# Nanobody design against F420-non-reducing hydrogenase iron-sulfur subunit D

A binder at this site had to cover exposed aromatic and aliphatic side chains while accommodating an arginine and a glutamate on the same, largely helical surface. The target was F420-non-reducing hydrogenase iron-sulfur subunit D from unclassified Methanomassiliicoccales, and the binder was a 116-residue nanobody. All structures and binding effects were computed rather than measured, so experiments could tell a different story.

Target sequence: MIVCYCCSRSGMPAALSALEGGGLDDVVLREVPCAGAVEQWDVLRSFRQGAEGVLIVGCLLENCAHHYGSEVAARRSVVLERTVMEVGLAQGRVAMVHLAEHQASRFRKAVEDMRASIREGGQA

Starting nanobody: QVQLVESGGGLVQPGGRLRLSCAASGFTSDKYVMQWYRQSPGTERELVAAILISSGGTDYGDSVKGRFTISRDNAKTTVYLEMNSLKPEDTATYYCSAFRRLRDYWGRGTQVTVSS

A model of the two together, with the target as the first chain:
């Protein structure tokens, strides 16, 4: 199971469009106002509830100008991954992607990359 | 093998204080999170507090923020829950739980009863 925290502006529309194309049954979407709102405890809770990977899906950096949500989330994703490693998980179980609302294909690629990271990082 | 042993539960008056302890053994590293959950009959288990054993980072459920404090000892083998300003609504079985490498570990629980 891959839990995707998707910002309302870009991430959710792209993710919903990708889901319509099928083949993403392992994906659970969670809408957030912006990617910068995702905290370490949200991520840990997702893993405890059965997640094997977490994607943070935010806006393109240039489109998030005066709130800086995607830029904050990019820096935070490094910290969030370290937190997940504090509970003994392998590297690569948390990642961030930046996309526009119409880029369902970028969303699919991010999921495929996470699937690969989960396989390569070993089973828990 | 991992063992979690709770202690410190009991009967206390409203407004009172209580301290729960959870002794953890059998972990080979400090790479886990320790959590307190509670459950009253007919309800689902509720997260009360969490601590990352390695870094000491903490989190709390909304209903206990400002009243409860989670901590760990210097040896990182015992986790505490200091419960202040206790209310009848805090009456529950309190469970110590650990999460590491996608595995849950649970203690047997300790009863806390807040009654006049």
């Amino acid at each position: 199971m891959i839990v995707c925290y998707c910002c309302s502006r870009s991430g959710m529309p792209a993710a919903l469009s990708a889901l319509e194309g099928g083949g993403l049954d392992d994906v659970v979407l969670r809408e957030v106002p912006c990617a910068g709102a995702v905290e370490q405890w949200d991520v840990l809770r997702s893993f405890r509830q059965g997640a094997e990977g977490v994607l943070i899906v935010g806006c393109l950096l240039e489109n998030c100008a005066h709130h800086y949500g995607s830029e904050v989330a990019a820096r935070r994703s490094v910290v969030l991954e370290r937190t997940v490693m504090e509970v003994g998980l392998a590297q690569g179980r948390v990642a961030m992607v930046h996309l526009a609302e119409h880029q369902a294909s970028r969303f699919r690629k991010a999921v495929e990359d996470m699937r690969a990271s989960i396989r390569e990082g070993g089973q828990a | 093998q991992v063992q979690l042993v709770e202690s410190g539960g009991g009967l206390v008056q409203p407004g009172g204080r209580l301290r729960l302890s959870c002794a953890a053994s059998g972990f080979t590293s400090d790479k886990y999170v320790m959590q307190w959950y509670r459950q009253s009959p007919g309800t689902e288990r509720e997260l009360v507090a969490a601590i990352l054993i390695s870094s000491g980072g903490t989190d709390y459920g909304d209903s206990v923020k400002g009243r409860f404090t989670i901590s760990r000892d210097n040896a990182k083998t015992t986790v505490y829950l200091e419960m202040n300003s206790l209310k009848p609504e805090d009456t529950a079985t309190y469970y110590c739980s650990a999460f590491r490498r996608l595995r849950d570990y649970w203690g047997r629980g300790t009863q806390v009863t807040v009654s006049s």

Numbering ran sequentially along each chain. Every design was made by editing the incumbent, the best nanobody so far, and was compared with it.

## The CDR loops and the hydrophobic patch

D30N+L52F+S54A decreased predicted affinity. Binder Leu52 in CDR2 had rested against target Trp41, Leu44, Thr83 and Glu86, and that glutamate had also met binder Ser54 and, marginally, Asp30. The variant could not be placed reliably, leaving each edit's share of the loss unknown.

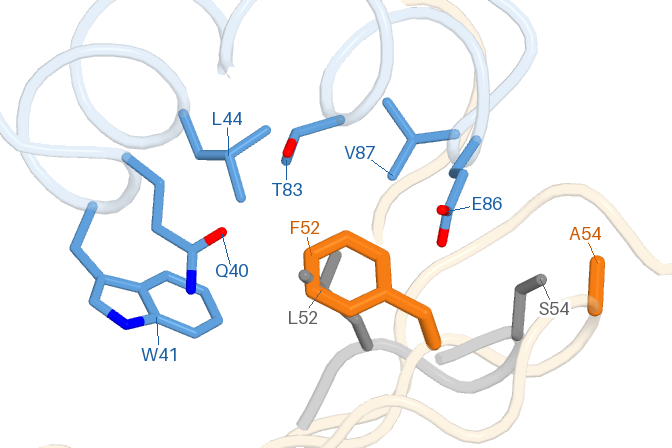
L52F+S54A near target Trp41, Leu44, Thr83 and Glu86, with old side chains gray, new ones orange and target residues blue. Dashes in these pictures mark polar contacts in a single prediction; the text counts only contacts that most of the models share.

L52N+D104G was predicted to be strongly deleterious. It put a polar amide where binder Leu52 had covered hydrophobic surface, and removed the salt bridge from CDR3 Asp104 to target Arg48. Either change could have been costly, and no dependable pose emerged.

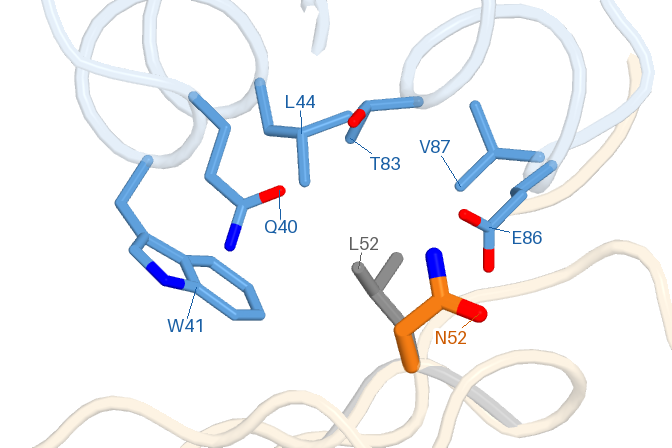
L52N laid onto the incumbent's pose, near target Trp41, Leu44, Thr83 and Glu86.

S54L+F99D was expected to be a much weaker binder. Phe99 in CDR3 had lain against target Phe47, Arg48 and Val87. Aspartate could in principle pair with the arginine, but would probably leave its hydrophobic neighbours uncovered. The new contacts were uncertain, as was the role of binder Leu54.

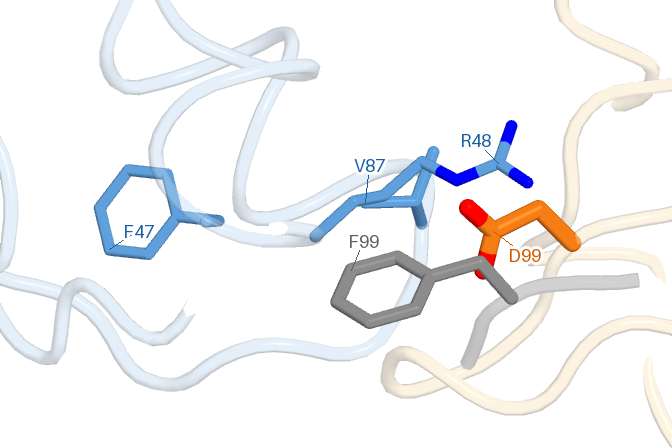
F99D beside target Phe47, Arg48 and Val87.

With D30L+Y32W+R101V, predicted affinity decreased sharply. Binder Tyr32 and Arg101 had formed backbone-to-backbone hydrogen bonds with target Glu86 and Val87, respectively. Such bonds depend on loop shape, which a larger ring or a branched side chain may have disturbed, though there was no reliable pose to check.

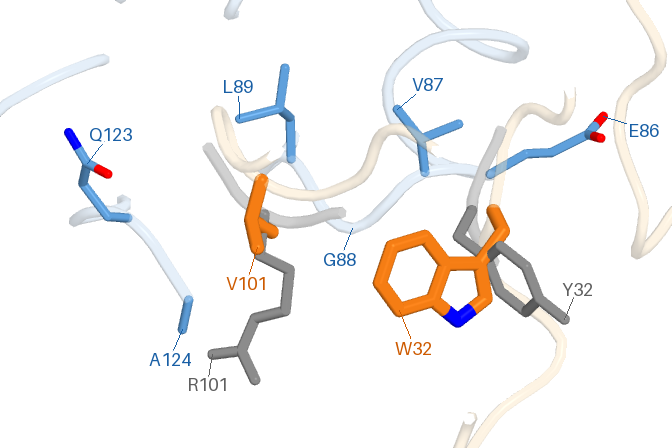
Y32W+R101V near target Glu86, Val87, Gly88 and Leu89.

L52F+S54K+F99E brought a large decrease in predicted affinity. Binder Lys54 might have complemented target Glu86, and binder Glu99 target Arg48, but the complex was too uncertain to show either pairing. Matching charges apparently could not make up for altering two hydrophobic contacts.

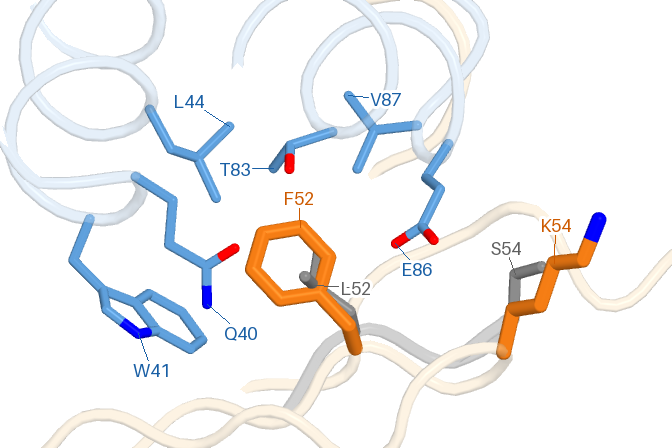
L52F+S54K near target Trp41, Leu44, Thr83 and Glu86.

Y32P+F99L was predicted to be highly deleterious. Proline constrains the backbone and lacks an amide hydrogen, which could have disrupted the bond from binder position 32 to target Glu86. Leucine also offered target Phe47 less surface than binder Phe99 had. Without a credible pose, both explanations remained inferences.

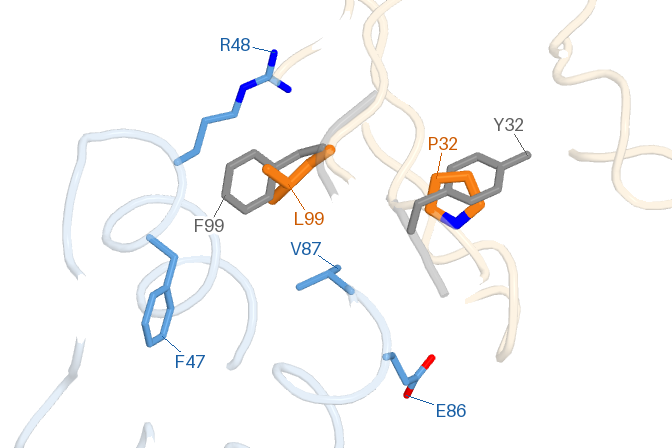
Y32P+F99L laid onto the incumbent's pose, near target Phe47, Arg48, Glu86 and Val87.

L52F alone was expected to give a weaker binder. The leucine had fitted against target Trp41, Leu44 and Thr83, whereas the phenylalanine variant found no convincing placement. Since both side chains are hydrophobic, the loss suggested that size and shape mattered here.

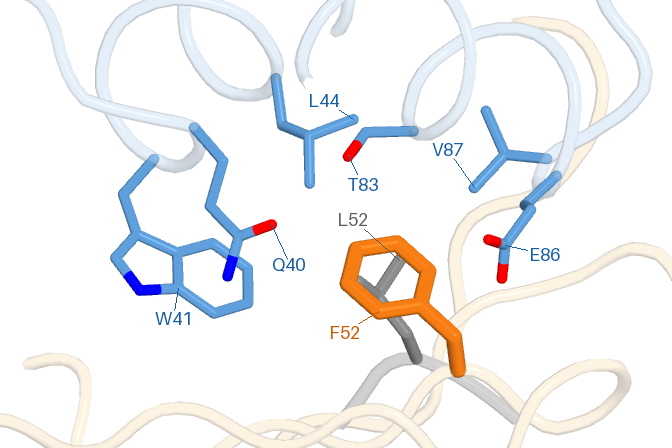
L52F among target Trp41, Leu44, Thr83 and Glu86.

## Polar contacts around target Arg48, Trp41 and Glu86

S97N decreased predicted affinity. Binder Ser97, at the base of CDR3, had hydrogen-bonded to target Arg48. Asparagine can also accept a hydrogen bond, but may have been too long for this spot. Its own contacts could not be established.

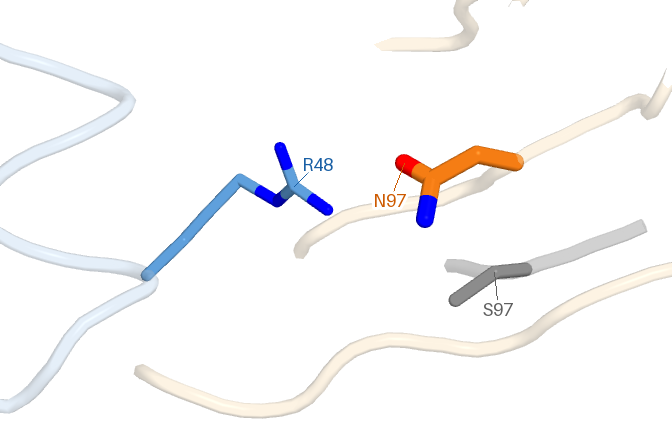
S97N beside target Arg48.

D30P+T58S was predicted to be neutral and was not kept. Binder position 30 still only grazed target Glu86. Binder position 58 lost its backbone hydrogen bond to target Trp41, while neighbouring Asp59 gained a hydrogen bond to that tryptophan but approached the like charge of target Glu39. These changes may have cancelled out.

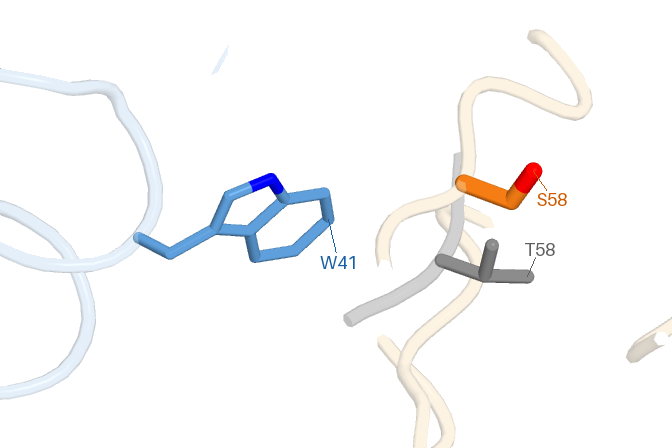
T58S beside target Trp41.

Predicted affinity decreased greatly with K31N+S54N+D59Y. Binder Lys31 and Ser54 had leaned on target Glu86, and binder Asp59 on target Trp41. Both ends of the patch were thus altered together, and the poorly defined complex did not reveal which edit was responsible.

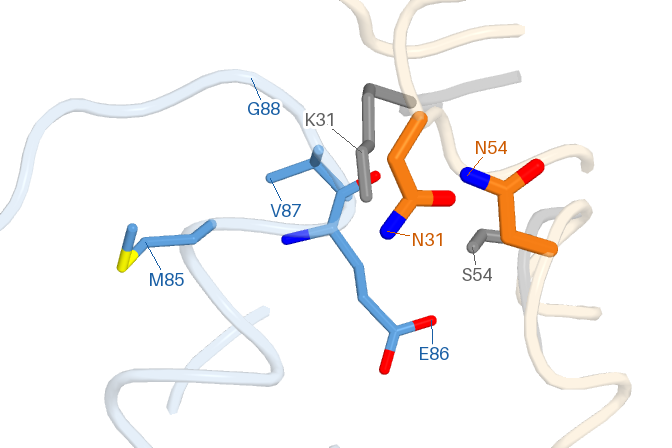
K31N+S54N laid onto the incumbent's pose, near target Met85, Glu86, Val87 and Gly88.

T58L+S97D+R100M was predicted to be deleterious. Binder Asp97 turned a hydrogen bond with target Arg48 into a salt bridge, and the arginine traded its bond to binder Gln35 for one to framework Tyr37. The other edited positions kept their contacts. Nothing here clearly explained the loss, although stripping water from a carboxylate can cost more than a salt bridge returns.

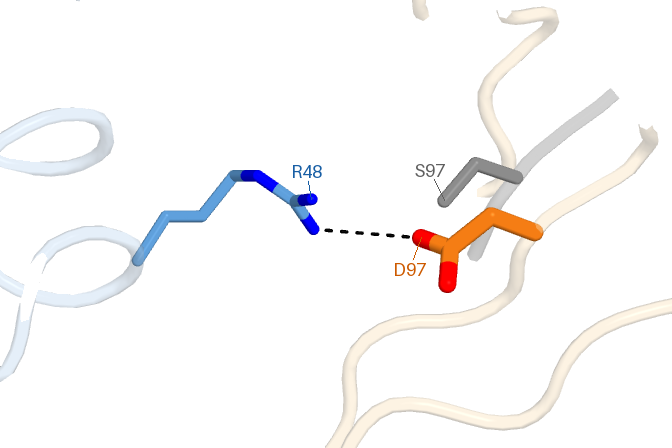
S97D beside target Arg48.

## The CDR2 and CDR3 edges

G57P+R101G increased predicted affinity and became the incumbent. Binder Pro57 lightly brushed target Gln40 as well as Trp41. Binder Gly101 kept the backbone bond to target Val87 but gave up packing against Gly88. Target Glu86 also lost its packing with binder Leu52 and a backbone hydrogen bond with Ser55. The contacts therefore did not explain the gain; proline may have stiffened CDR2, or glycine eased the CDR3 turn.

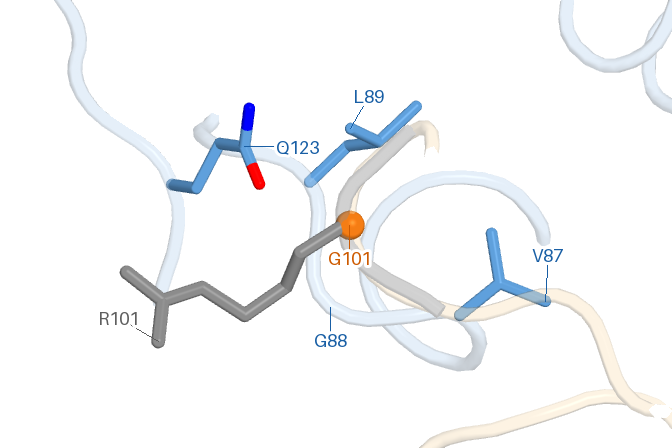
R101G near target Val87, Gly88 and Leu89.

T58K left predicted affinity essentially unchanged and was set aside. In the new incumbent, binder Thr58 only skimmed target Trp41, and lysine did the same, suggesting that this side chain contributed little.

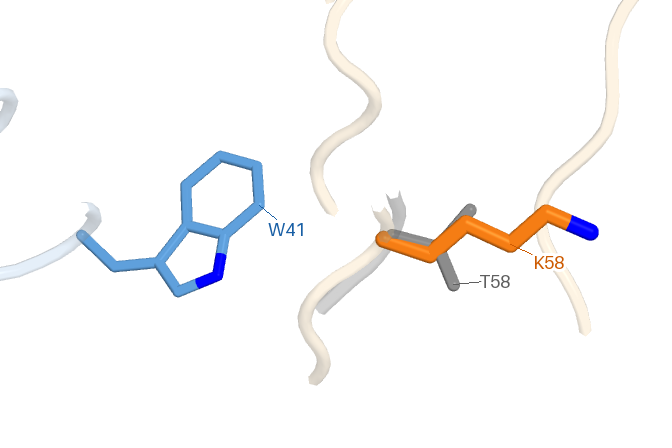
T58K beside target Trp41.

S54L+S55F+T58S was expected to be a far weaker binder. Binder Ser55 had hydrogen-bonded to target Glu86, with Ser54 close by. No trustworthy pose resulted, but replacing small hydroxyl-bearing residues with bulky hydrophobic ones beside a carboxylate seemed a likelier cause than T58S, which had appeared in a neutral design.

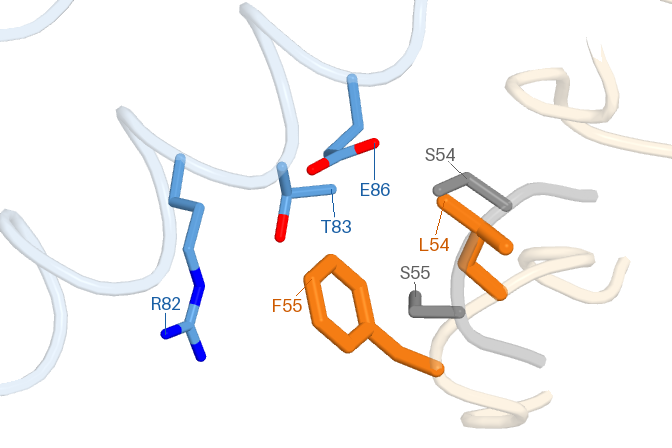
S54L+S55F near target Arg82, Thr83 and Glu86.

Y32H+P57L+F99L decreased predicted affinity steeply. It changed the binder residue whose backbone bonded to target Glu86, removed the new proline and took away the ring lying against target Phe47 and Arg48. The binding mode became uncertain. This second large loss involving F99L cast suspicion on that edit without isolating it.

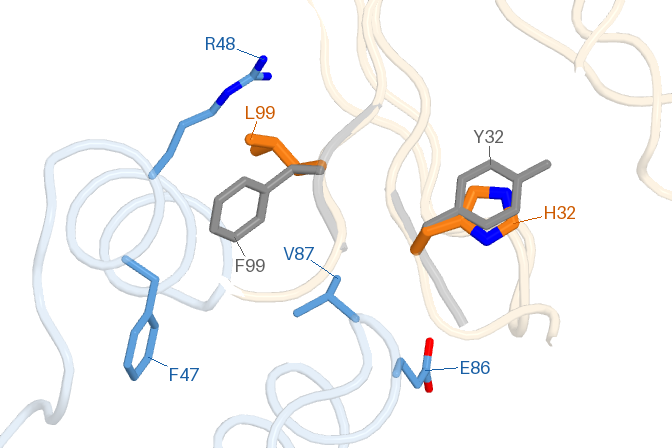
Y32H+F99L laid onto the incumbent's pose, near target Phe47, Arg48, Glu86 and Val87.

S55T+P57L+F99Y was predicted to be deleterious. The pose shifted, with binder Leu57 settling against target Gln40 and Trp41, binder Thr55 losing the bond to target Glu86, and binder Tyr99 packing against target Arg48 but not Phe47. Binder Val33 moved from target Val87 to Trp41, and binder Arg100 engaged target Glu86 and Val87, while binder Tyr32 and Gln35 lost their hydrogen bonds. The new contacts apparently did not repay those surrendered.

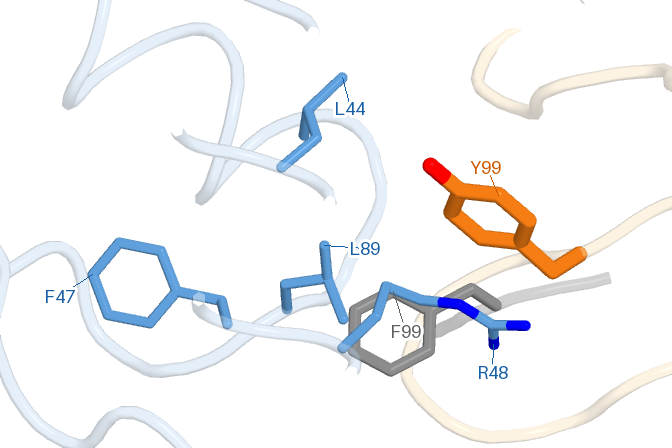
F99Y among target Leu44, Phe47, Arg48 and Leu89.

## The target helix bearing Trp41, Leu44 and Arg48

D104N was predicted to be beneficial and was carried forward. Binder Asp104 had formed a salt bridge with target Arg48, whereas asparagine hydrogen-bonded to that residue's backbone. Binder Phe99 also regained its packing against target Val87. The neutral amide may have been cheaper to bury, and it could donate a hydrogen bond, which a carboxylate cannot.

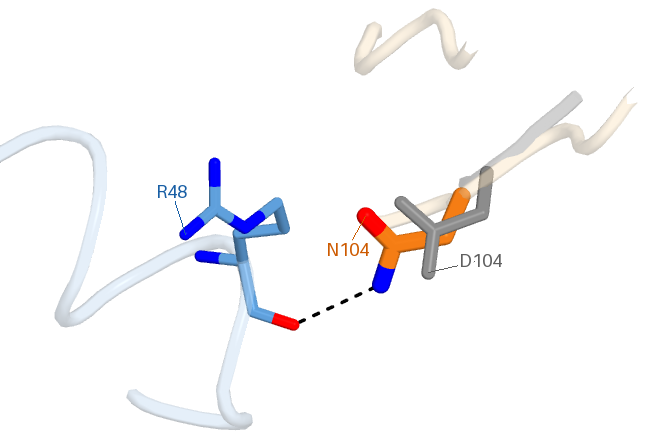
D104N beside target Arg48.

T58K, tried on this incumbent, was predicted to be neutral and was not retained. Like threonine, binder Lys58 made only glancing contact with target Trp41. Framework Trp106 came to rest against target Arg48, without evident benefit.

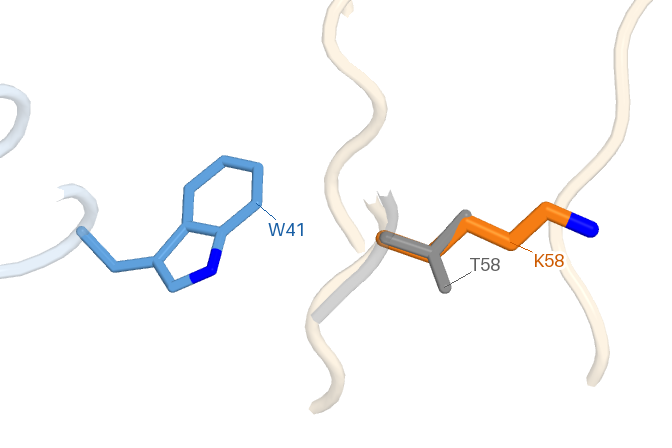
T58K next to target Trp41.

D30N+V33L+I53V was expected to be a stronger binder and replaced the incumbent. In CDR1, Val33 had contacted target Val87, whereas the longer Leu33 reached target Leu44. Binder Leu52 also recovered packing against target Leu44 and Thr83. Neither Asn30 nor Val53 of the binder made a lasting target contact, so V33L was the most plausible contributor, though it was never tested alone.

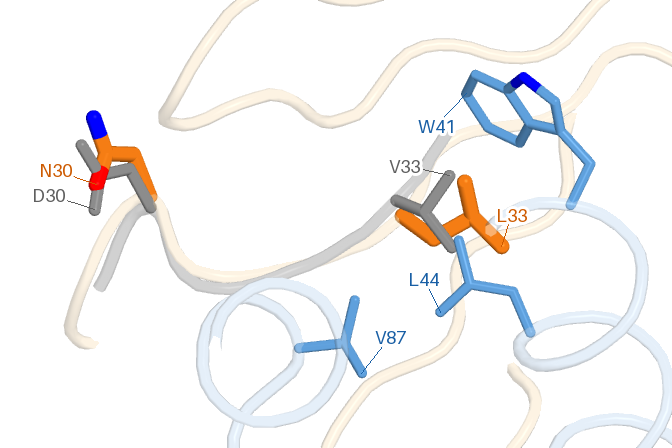
D30N+V33L with target Trp41, Leu44 and Val87.

## The whole interface

The best design carried D30N+V33L+I53V+G57P+R101G+D104N. Its interface was modelled with confidence, and it was expected to be a far stronger binder than the starting nanobody.

Final sequence: QVQLVESGGGLVQPGGRLRLSCAASGFTSNKYLMQWYRQSPGTERELVAAILVSSGPTDYGDSVKGRFTISRDNAKTTVYLEMNSLKPEDTATYYCSAFRGLRNYWGRGTQVTVSS

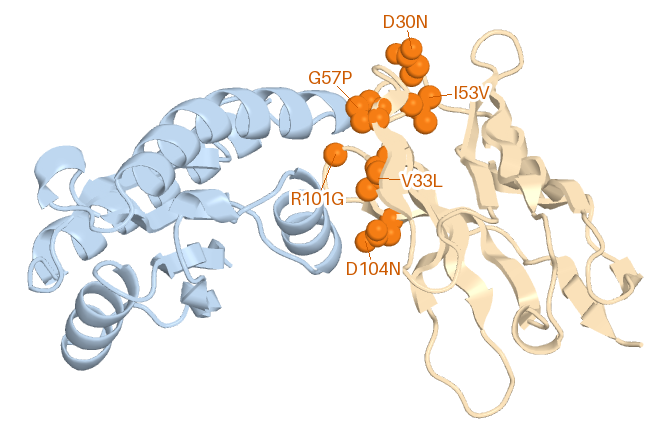
The final complex, with the target pale blue, the binder pale orange and side chains that differ from the start as orange spheres.

The predictions favored a closely fitted hydrophobic centre: binder Leu52 against target Trp41, Leu44 and Thr83, binder Leu33 against target Leu44, and binder Phe99 across target Phe47, Arg48 and Val87. Binder Pro57 and Leu102 extended this cover over target Trp41 and Leu89, respectively.

Around the target's charges, they favored neutral hydrogen-bonding partners: binder Gln35, Tyr37, Ser97 and Asn104 for target Arg48, and the small binder Ser54 and Ser55 for target Glu86. Backbone bonds from binder Tyr32 and Gly101 held target Glu86 and Val87, while binder positions 30 and 58 tolerated some variety.

The predictions disfavored phenylalanine at binder position 52 and asparagine at 97. Every design that replaced binder Tyr32, Ser54, Ser55 or Phe99 also lost predicted affinity, though always alongside other edits. Preserving those residues, and offering target Arg48 amides and hydroxyls in preference to carboxylates, was the course the predictions best supported.